Designing a nanobody against an ECF sigma factor

An arginine stands out on the helical face of this target, surrounded by acidic, polar and hydrophobic side chains from the starting nanobody. The target is an ECF-subfamily RNA polymerase sigma-70 factor from Sphingomonadaceae, possibly one domain of it. All structures and binding effects here are computed, not measured.

Target: MLETCSDSAINAENRPSSCGDEAGETKRRLVRTELAYCYQRYRSMATRRLRDEIMADDAMQTFALKALEHFEQLRDAEAVQAWLRRLFEATLIDLGTRCQRDVASGRPNAAEL

Starting nanobody: QVQLQESGGGLVQAGGSLRLSCAASGSFKFMLEMDWDRQAPGKQRELVATIIGGSKINYADSVKGRFTISRDNAKNTVYLQMNSLKPEDTAVYYCNALIFTSDGTLGLYWGQGTQVTVSS

In silico complex, binder last:
Amino acid sequence: MLETCSDSAINAENRPSSCGDEAGETKRRLVRTELAYCYQRYRSMATRRLRDEIMADDAMQTFALKALEHFEQLRDAEAVQAWLRRLFEATLIDLGTRCQRDVASGRPNAAEL
Amino acid sequence: QVQLQESGGGLVQAGGSLRLSCAASGSFKFMLEMDWDRQAPGKQRELVATIIGGSKINYADSVKGRFTISRDNAKNTVYLQMNSLKPEDTAVYYCNALIFTSDGTLGLYWGQGTQVTVSS
Repeated sequence: MLETCSDSAINAENRPSSCGDEAGETKRRLVRTELAYCYQRYRSMATRRLRDEIMADDAMQTFALKALEHFEQLRDAEAVQAWLRRLFEATLIDLGTRCQRDVASGRPNAAEL
Repeated sequence: QVQLQESGGGLVQAGGSLRLSCAASGSFKFMLEMDWDRQAPGKQRELVATIIGGSKINYADSVKGRFTISRDNAKNTVYLQMNSLKPEDTAVYYCNALIFTSDGTLGLYWGQGTQVTVSS
């Protein structure tokens, strides 16, 4: 019963115009829509964790851009929320690591936190 | 309120060129992702080109090598340069975008469309 792009409507007259291209664009459009829907929830989480609105906005811009640039990593539509959450968490961790590395890099002005 | 407005459509002979513009106006921070779609009479709307951020660009196979999407951040405008036009390119062209607004939201916006007619 598993359907692929070409199985149940496989003759040329019933086939979508481009199965691979349509599947990829469907994933991108799903990601853009889910981002718009869930944005405020993620922004609130980022603000609470970072305690800095400027850093939170920076993290959100990075997160949203990465999601749109890497939409092809999404395996299927049902996984979009879990995939976005993992990407969001990775984005916050990477931002925190960069900030900690800059402070701890041995620069003479490490008091600039 | 954010608004998108297309312009630059018209009638052109096959082999000719047109440049479409999509200008964003209103209170917003920046455009994150912009698409050009088109819809010919009796057909489904289809993606033509996408630009994500400043560097990731994708084209429909039917327009690769002939169309170029670009953006001008100073003018908040996205362009579609259409060269070597064919009668099959006749359609209403729509822009749409995912935009960070000034009130701290992320929203989807659509323009009203502009007609492109390519005569043979």

Numbering is sequential along each chain, with no antibody scheme. That arginine is target R32, met by binder E33, D35, N96, L98 and L108. Each trial changes the parent, meaning the best design so far.

Trial 1, D35Y+I52W, is predicted to be highly detrimental to binding. In CDR1, D35 forms salt bridges with target R28, R29 and R32, whereas tyrosine only rests against R32. The CDR2 tryptophan keeps target L68 and reaches R28 and F71, but the pose shifts and nearby polar contacts break. Losing the acid probably hurts, though the added bulk may too.

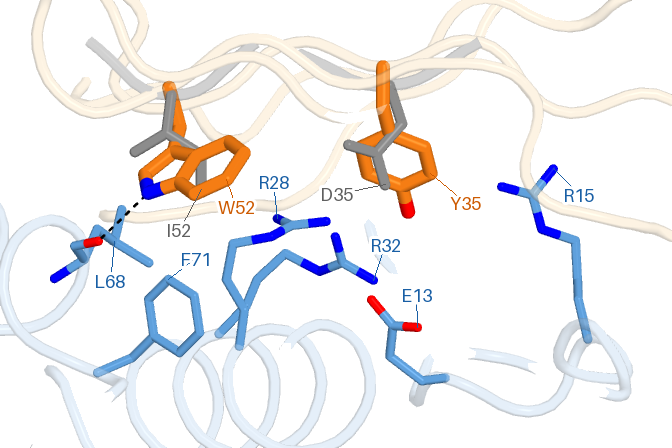
D35Y+I52W near target R28, R32, L68 and F71, with old side chains gray (overlaid on the new pose), new ones orange and target residues blue. Throughout, dashed lines are the polar contacts of just the one model drawn; a bond that most other predictions lack is treated as absent in the text.

Trial 2, L98F+L106F, leaves predicted affinity about as it is. Both CDR3 rings keep the leucines' contacts, with F98 adding target L35 and A36, and F106 adding M60 and A64. Neighbors rearrange, and binder F100 loses target Y39, so the gains may be offset. The parent stays.

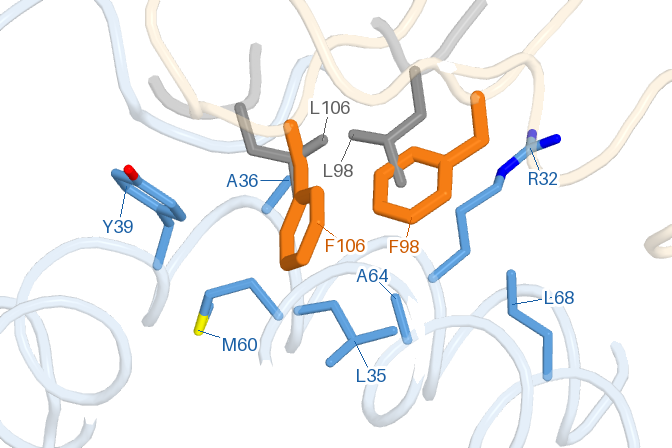
L98F+L106F among target R32, L35, A36, Y39, M60, A64 and L68.

When F30Y+G104P is modeled in trial 3, the complex is stabilized, and this becomes the parent. CDR1 residue 30 lies against target Q61 either way. In CDR3, proline keeps the backbone hydrogen bond to target Q40 and adds contact with R43. It may also stiffen the loop, but this trial cannot divide the credit.

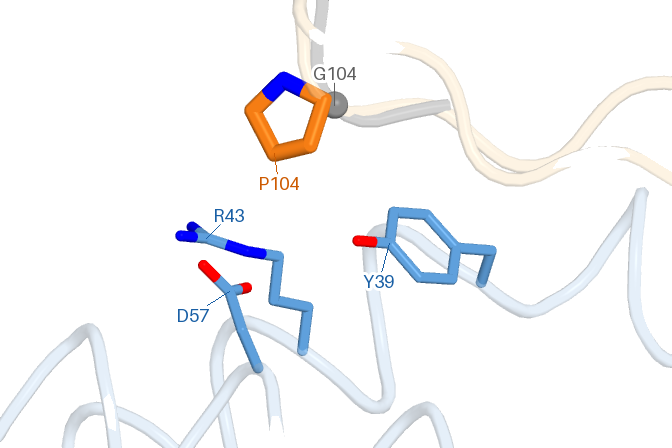
G104P near target Y39, R43 and D57.

Modeling A97M+L106S in trial 4 suggests poorer binding. CDR3 residue 97 only grazes target R32 in either form. Binder L106 covers target L35, A36 and Y39, while serine keeps only Y39. The pose shifts and P104 loses its contacts, plausibly because a small polar residue cannot hold this hydrophobic patch.

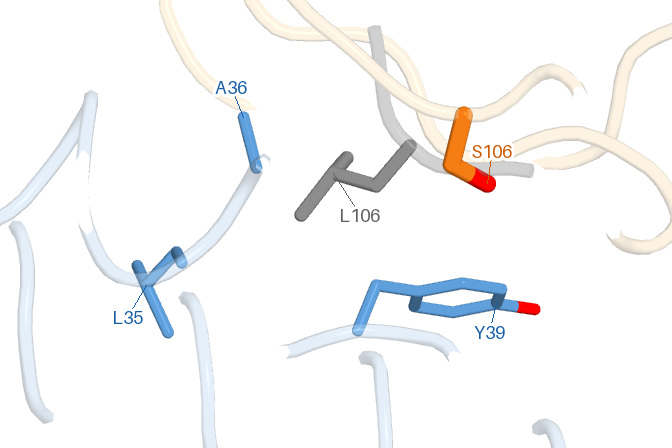
L106S beside target L35, A36 and Y39.

Trial 5 changes the binder by L32Y+T50E, and the prediction is severe impairment. Locally, both look attractive: the CDR1 tyrosine firms up loose contacts and hydrogen-bonds to target Y39, and the CDR2 glutamate adds a salt bridge to target R28. However, the pose moves, separating binder K29 from target D57 and binder D35 from target R29. The new contacts apparently cannot compensate.

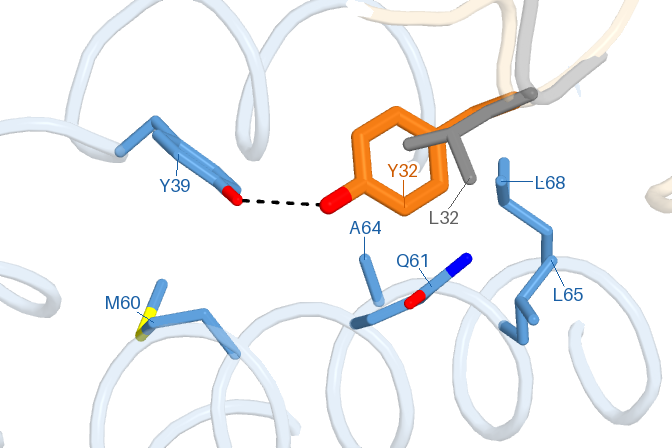
L32Y, overlaid on the new pose, near target Y39, Q61, A64, L65 and L68.

Applied to the parent in trial 6, D35K is predicted to be highly detrimental. Salt bridges to target R28, R29 and R32 give way to a positive charge beside R32. The pose shifts, and framework D37 loses target R29 as well. This single change supports the need for an acid here.

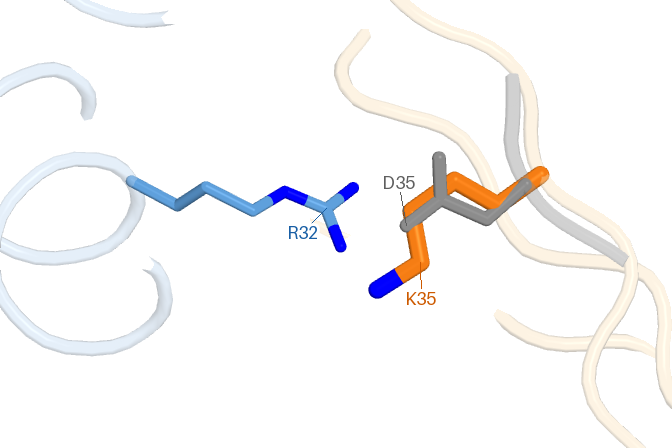
D35K, overlaid on the new pose, beside target R32.

Trial 7, E33Q+T105Y, greatly weakens predicted affinity. In CDR1, glutamine still hydrogen-bonds to target R32 but gives up the salt bridges to R28 and R32. The CDR3 tyrosine settles against target Q40, which threonine only brushes. The missing charge is the likelier culprit, although it is not tested alone.

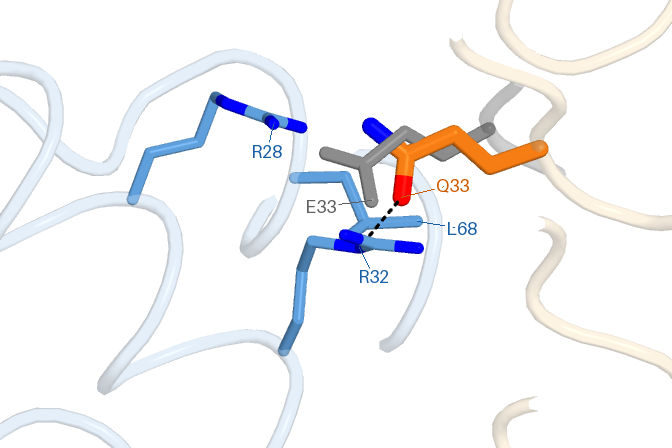
E33Q among target R28, R32 and L68.

When F100Y is modeled in trial 8, the complex is destabilized. This CDR3 phenylalanine sits among target Y39, M60 and Q61, and tyrosine loses Q61. The only chemical difference is a hydroxyl, which suggests the spot accommodates a polar tip poorly.

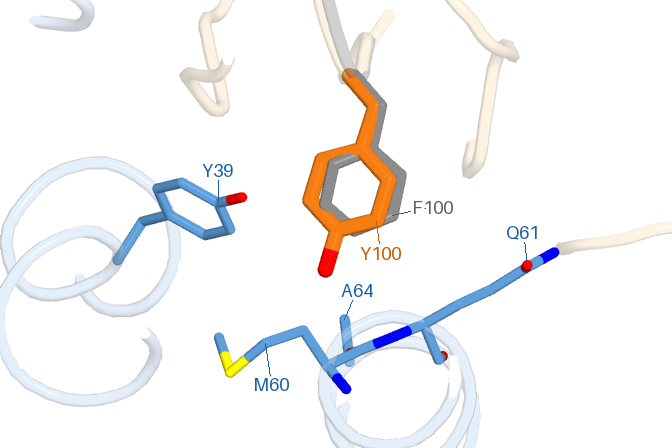
F100Y, overlaid on the new pose, among target Y39, M60, Q61 and A64.

Modeling Y30H in trial 9 suggests essentially unchanged binding. Histidine stays against target Q61 and adds a hydrogen bond to it, which may merely replace one with water. The parent keeps Y30.

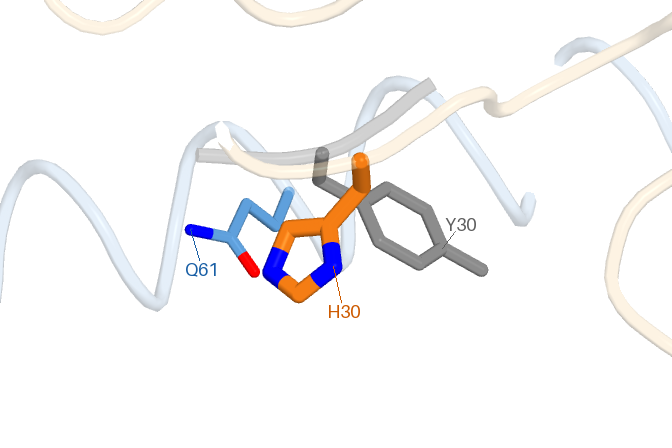
Y30H beside target Q61.

Trial 10 changes the binder by F100T+P104V, and impaired binding is predicted. Threonine retains target Y39 but loses M60 and Q61, while valine touches target R43 without the backbone bond to Q40. The pose shifts, and binder D35 and D37 both release target R29. CDR3 may therefore help position the distant acids.

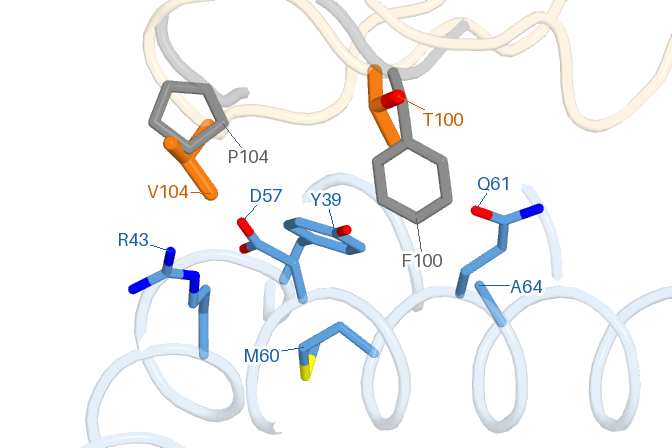
F100T+P104V near target Y39, R43, M60 and Q61.

In trial 11, S55G+L108D is predicted to be highly detrimental. Glycine removes a faint CDR2 contact with target E69. In CDR3, aspartate trades leucine's packing against target R32 for a salt bridge. With binder E33 and D35 already there, that arginine may need nonpolar cover more than another acid, though a looser CDR2 could also contribute.

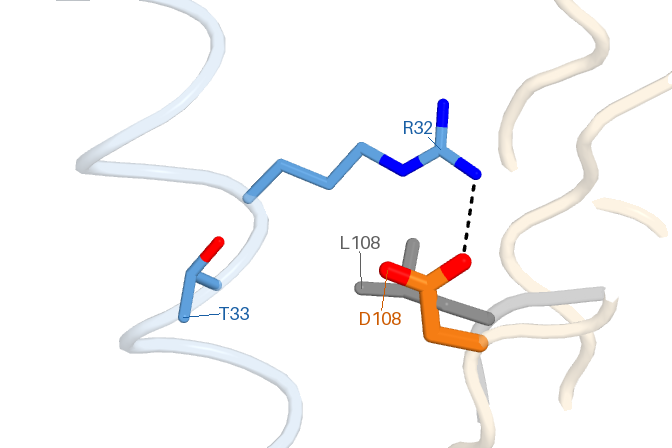
L108D beside target R32 and T33.

Trial 12, N96Y, sharply weakens predicted affinity. The CDR3 asparagine hydrogen-bonds to target R32, which tyrosine hardly reaches, and binder D35 loses its bridge to target R29. A large ring seems a poor fit in this polar network.

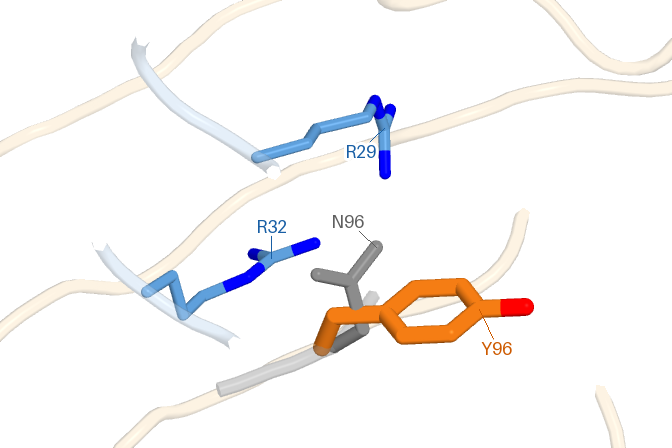
N96Y near target R29 and R32.

When P104N is modeled in trial 13, the complex is destabilized. Asparagine preserves the backbone bond to target Q40 and the contact with R43, although binder K29 loses its bridge to target D57. Proline's advantage may lie in restraining the loop.

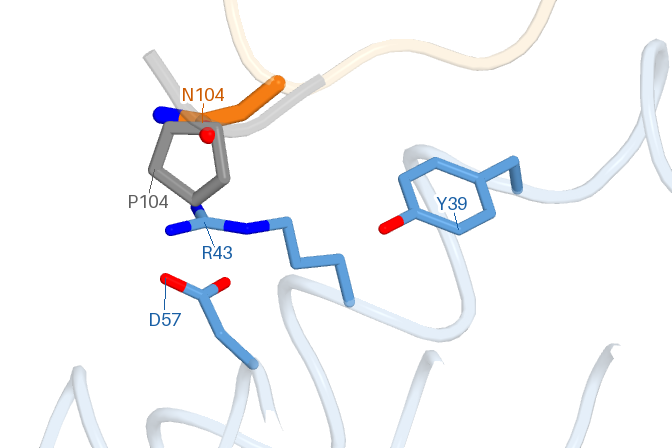
P104N near target Y39, R43 and D57.

Modeling P104V alone in trial 14 suggests poorer binding. Target Q40 and R43 remain engaged, and binder L32 even gains target A64 and L68, so the contacts do not explain the result. With both a polar and a nonpolar replacement falling short, backbone shape is a reasonable guess.

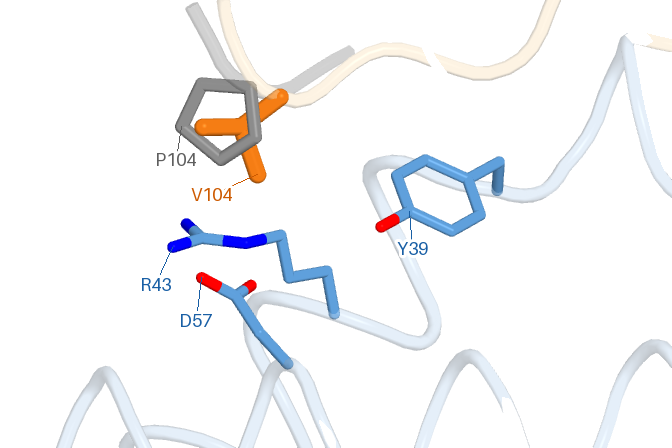
P104V near target Y39, R43 and D57.

Trial 15 changes the binder by I52L, and enhanced binding is predicted, making this the parent. In CDR2, isoleucine meets only target L68, whereas leucine spans L65, L68 and E69. Binder L32 also settles onto target A64 and L68, though binder L98 leaves L68. Moving the side-chain branch outward appears to improve the fit without adding volume.

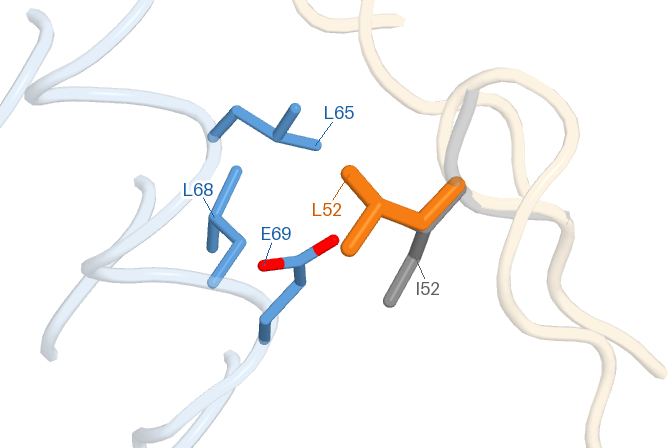
I52L, overlaid on the new pose, against target L65, L68 and E69.

Applied to this parent in trial 16, T105M+Y109R is predicted to be detrimental. In CDR3, methionine makes firmer contact with target Q40, and residue 109 has no steady target contact in either form. Binder K29 loses its bridge to target D57, which may matter, but neither change can be singled out.

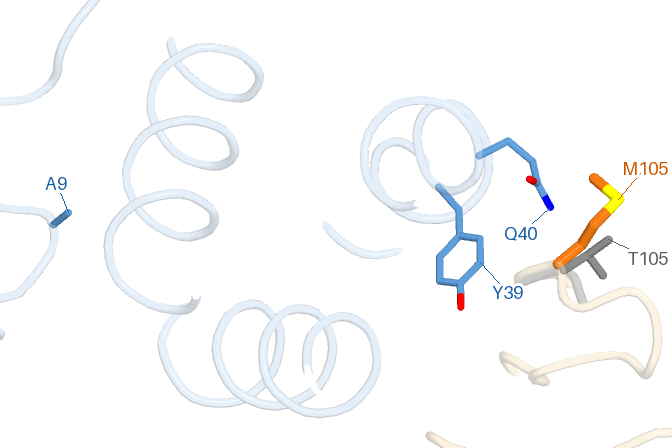
T105M near target A9, Y39 and Q40.

The best design overall carries F30Y+G104P from trial 3 and I52L from trial 15. It is predicted to bind far better than the start, and its interface is modeled with confidence.

Final nanobody: QVQLQESGGGLVQAGGSLRLSCAASGSFKYMLEMDWDRQAPGKQRELVATILGGSKINYADSVKGRFTISRDNAKNTVYLQMNSLKPEDTAVYYCNALIFTSDPTLGLYWGQGTQVTVSS

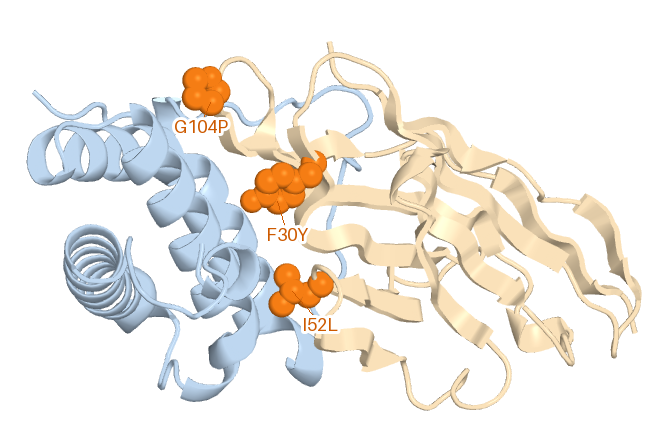
The final complex, with the target pale blue, the binder pale orange and the side chains of F30Y+I52L+G104P as orange spheres.

For this target, the predictions favor a binder that meets R28, R29 and R32 with acids at its own positions 33 and 35, supported by D37 and a compact hydrogen-bonding N96. Extra acids at 50 or 108, each tried alongside another change, fare much worse despite forming salt bridges.

Beside that charged patch, they favor well-fitted nonpolar side chains: binder L52 and L32 against target L65 and L68, binder F100 against target Y39, M60 and Q61, binder L106 against target L35 and Y39, and binder L108 over target R32. Proline is preferred at binder position 104, while position 30 accepts tyrosine or histidine. The changes to avoid are neutralizing or reversing the existing acids, putting large rings in their network, and making binder positions 100 or 106 more polar.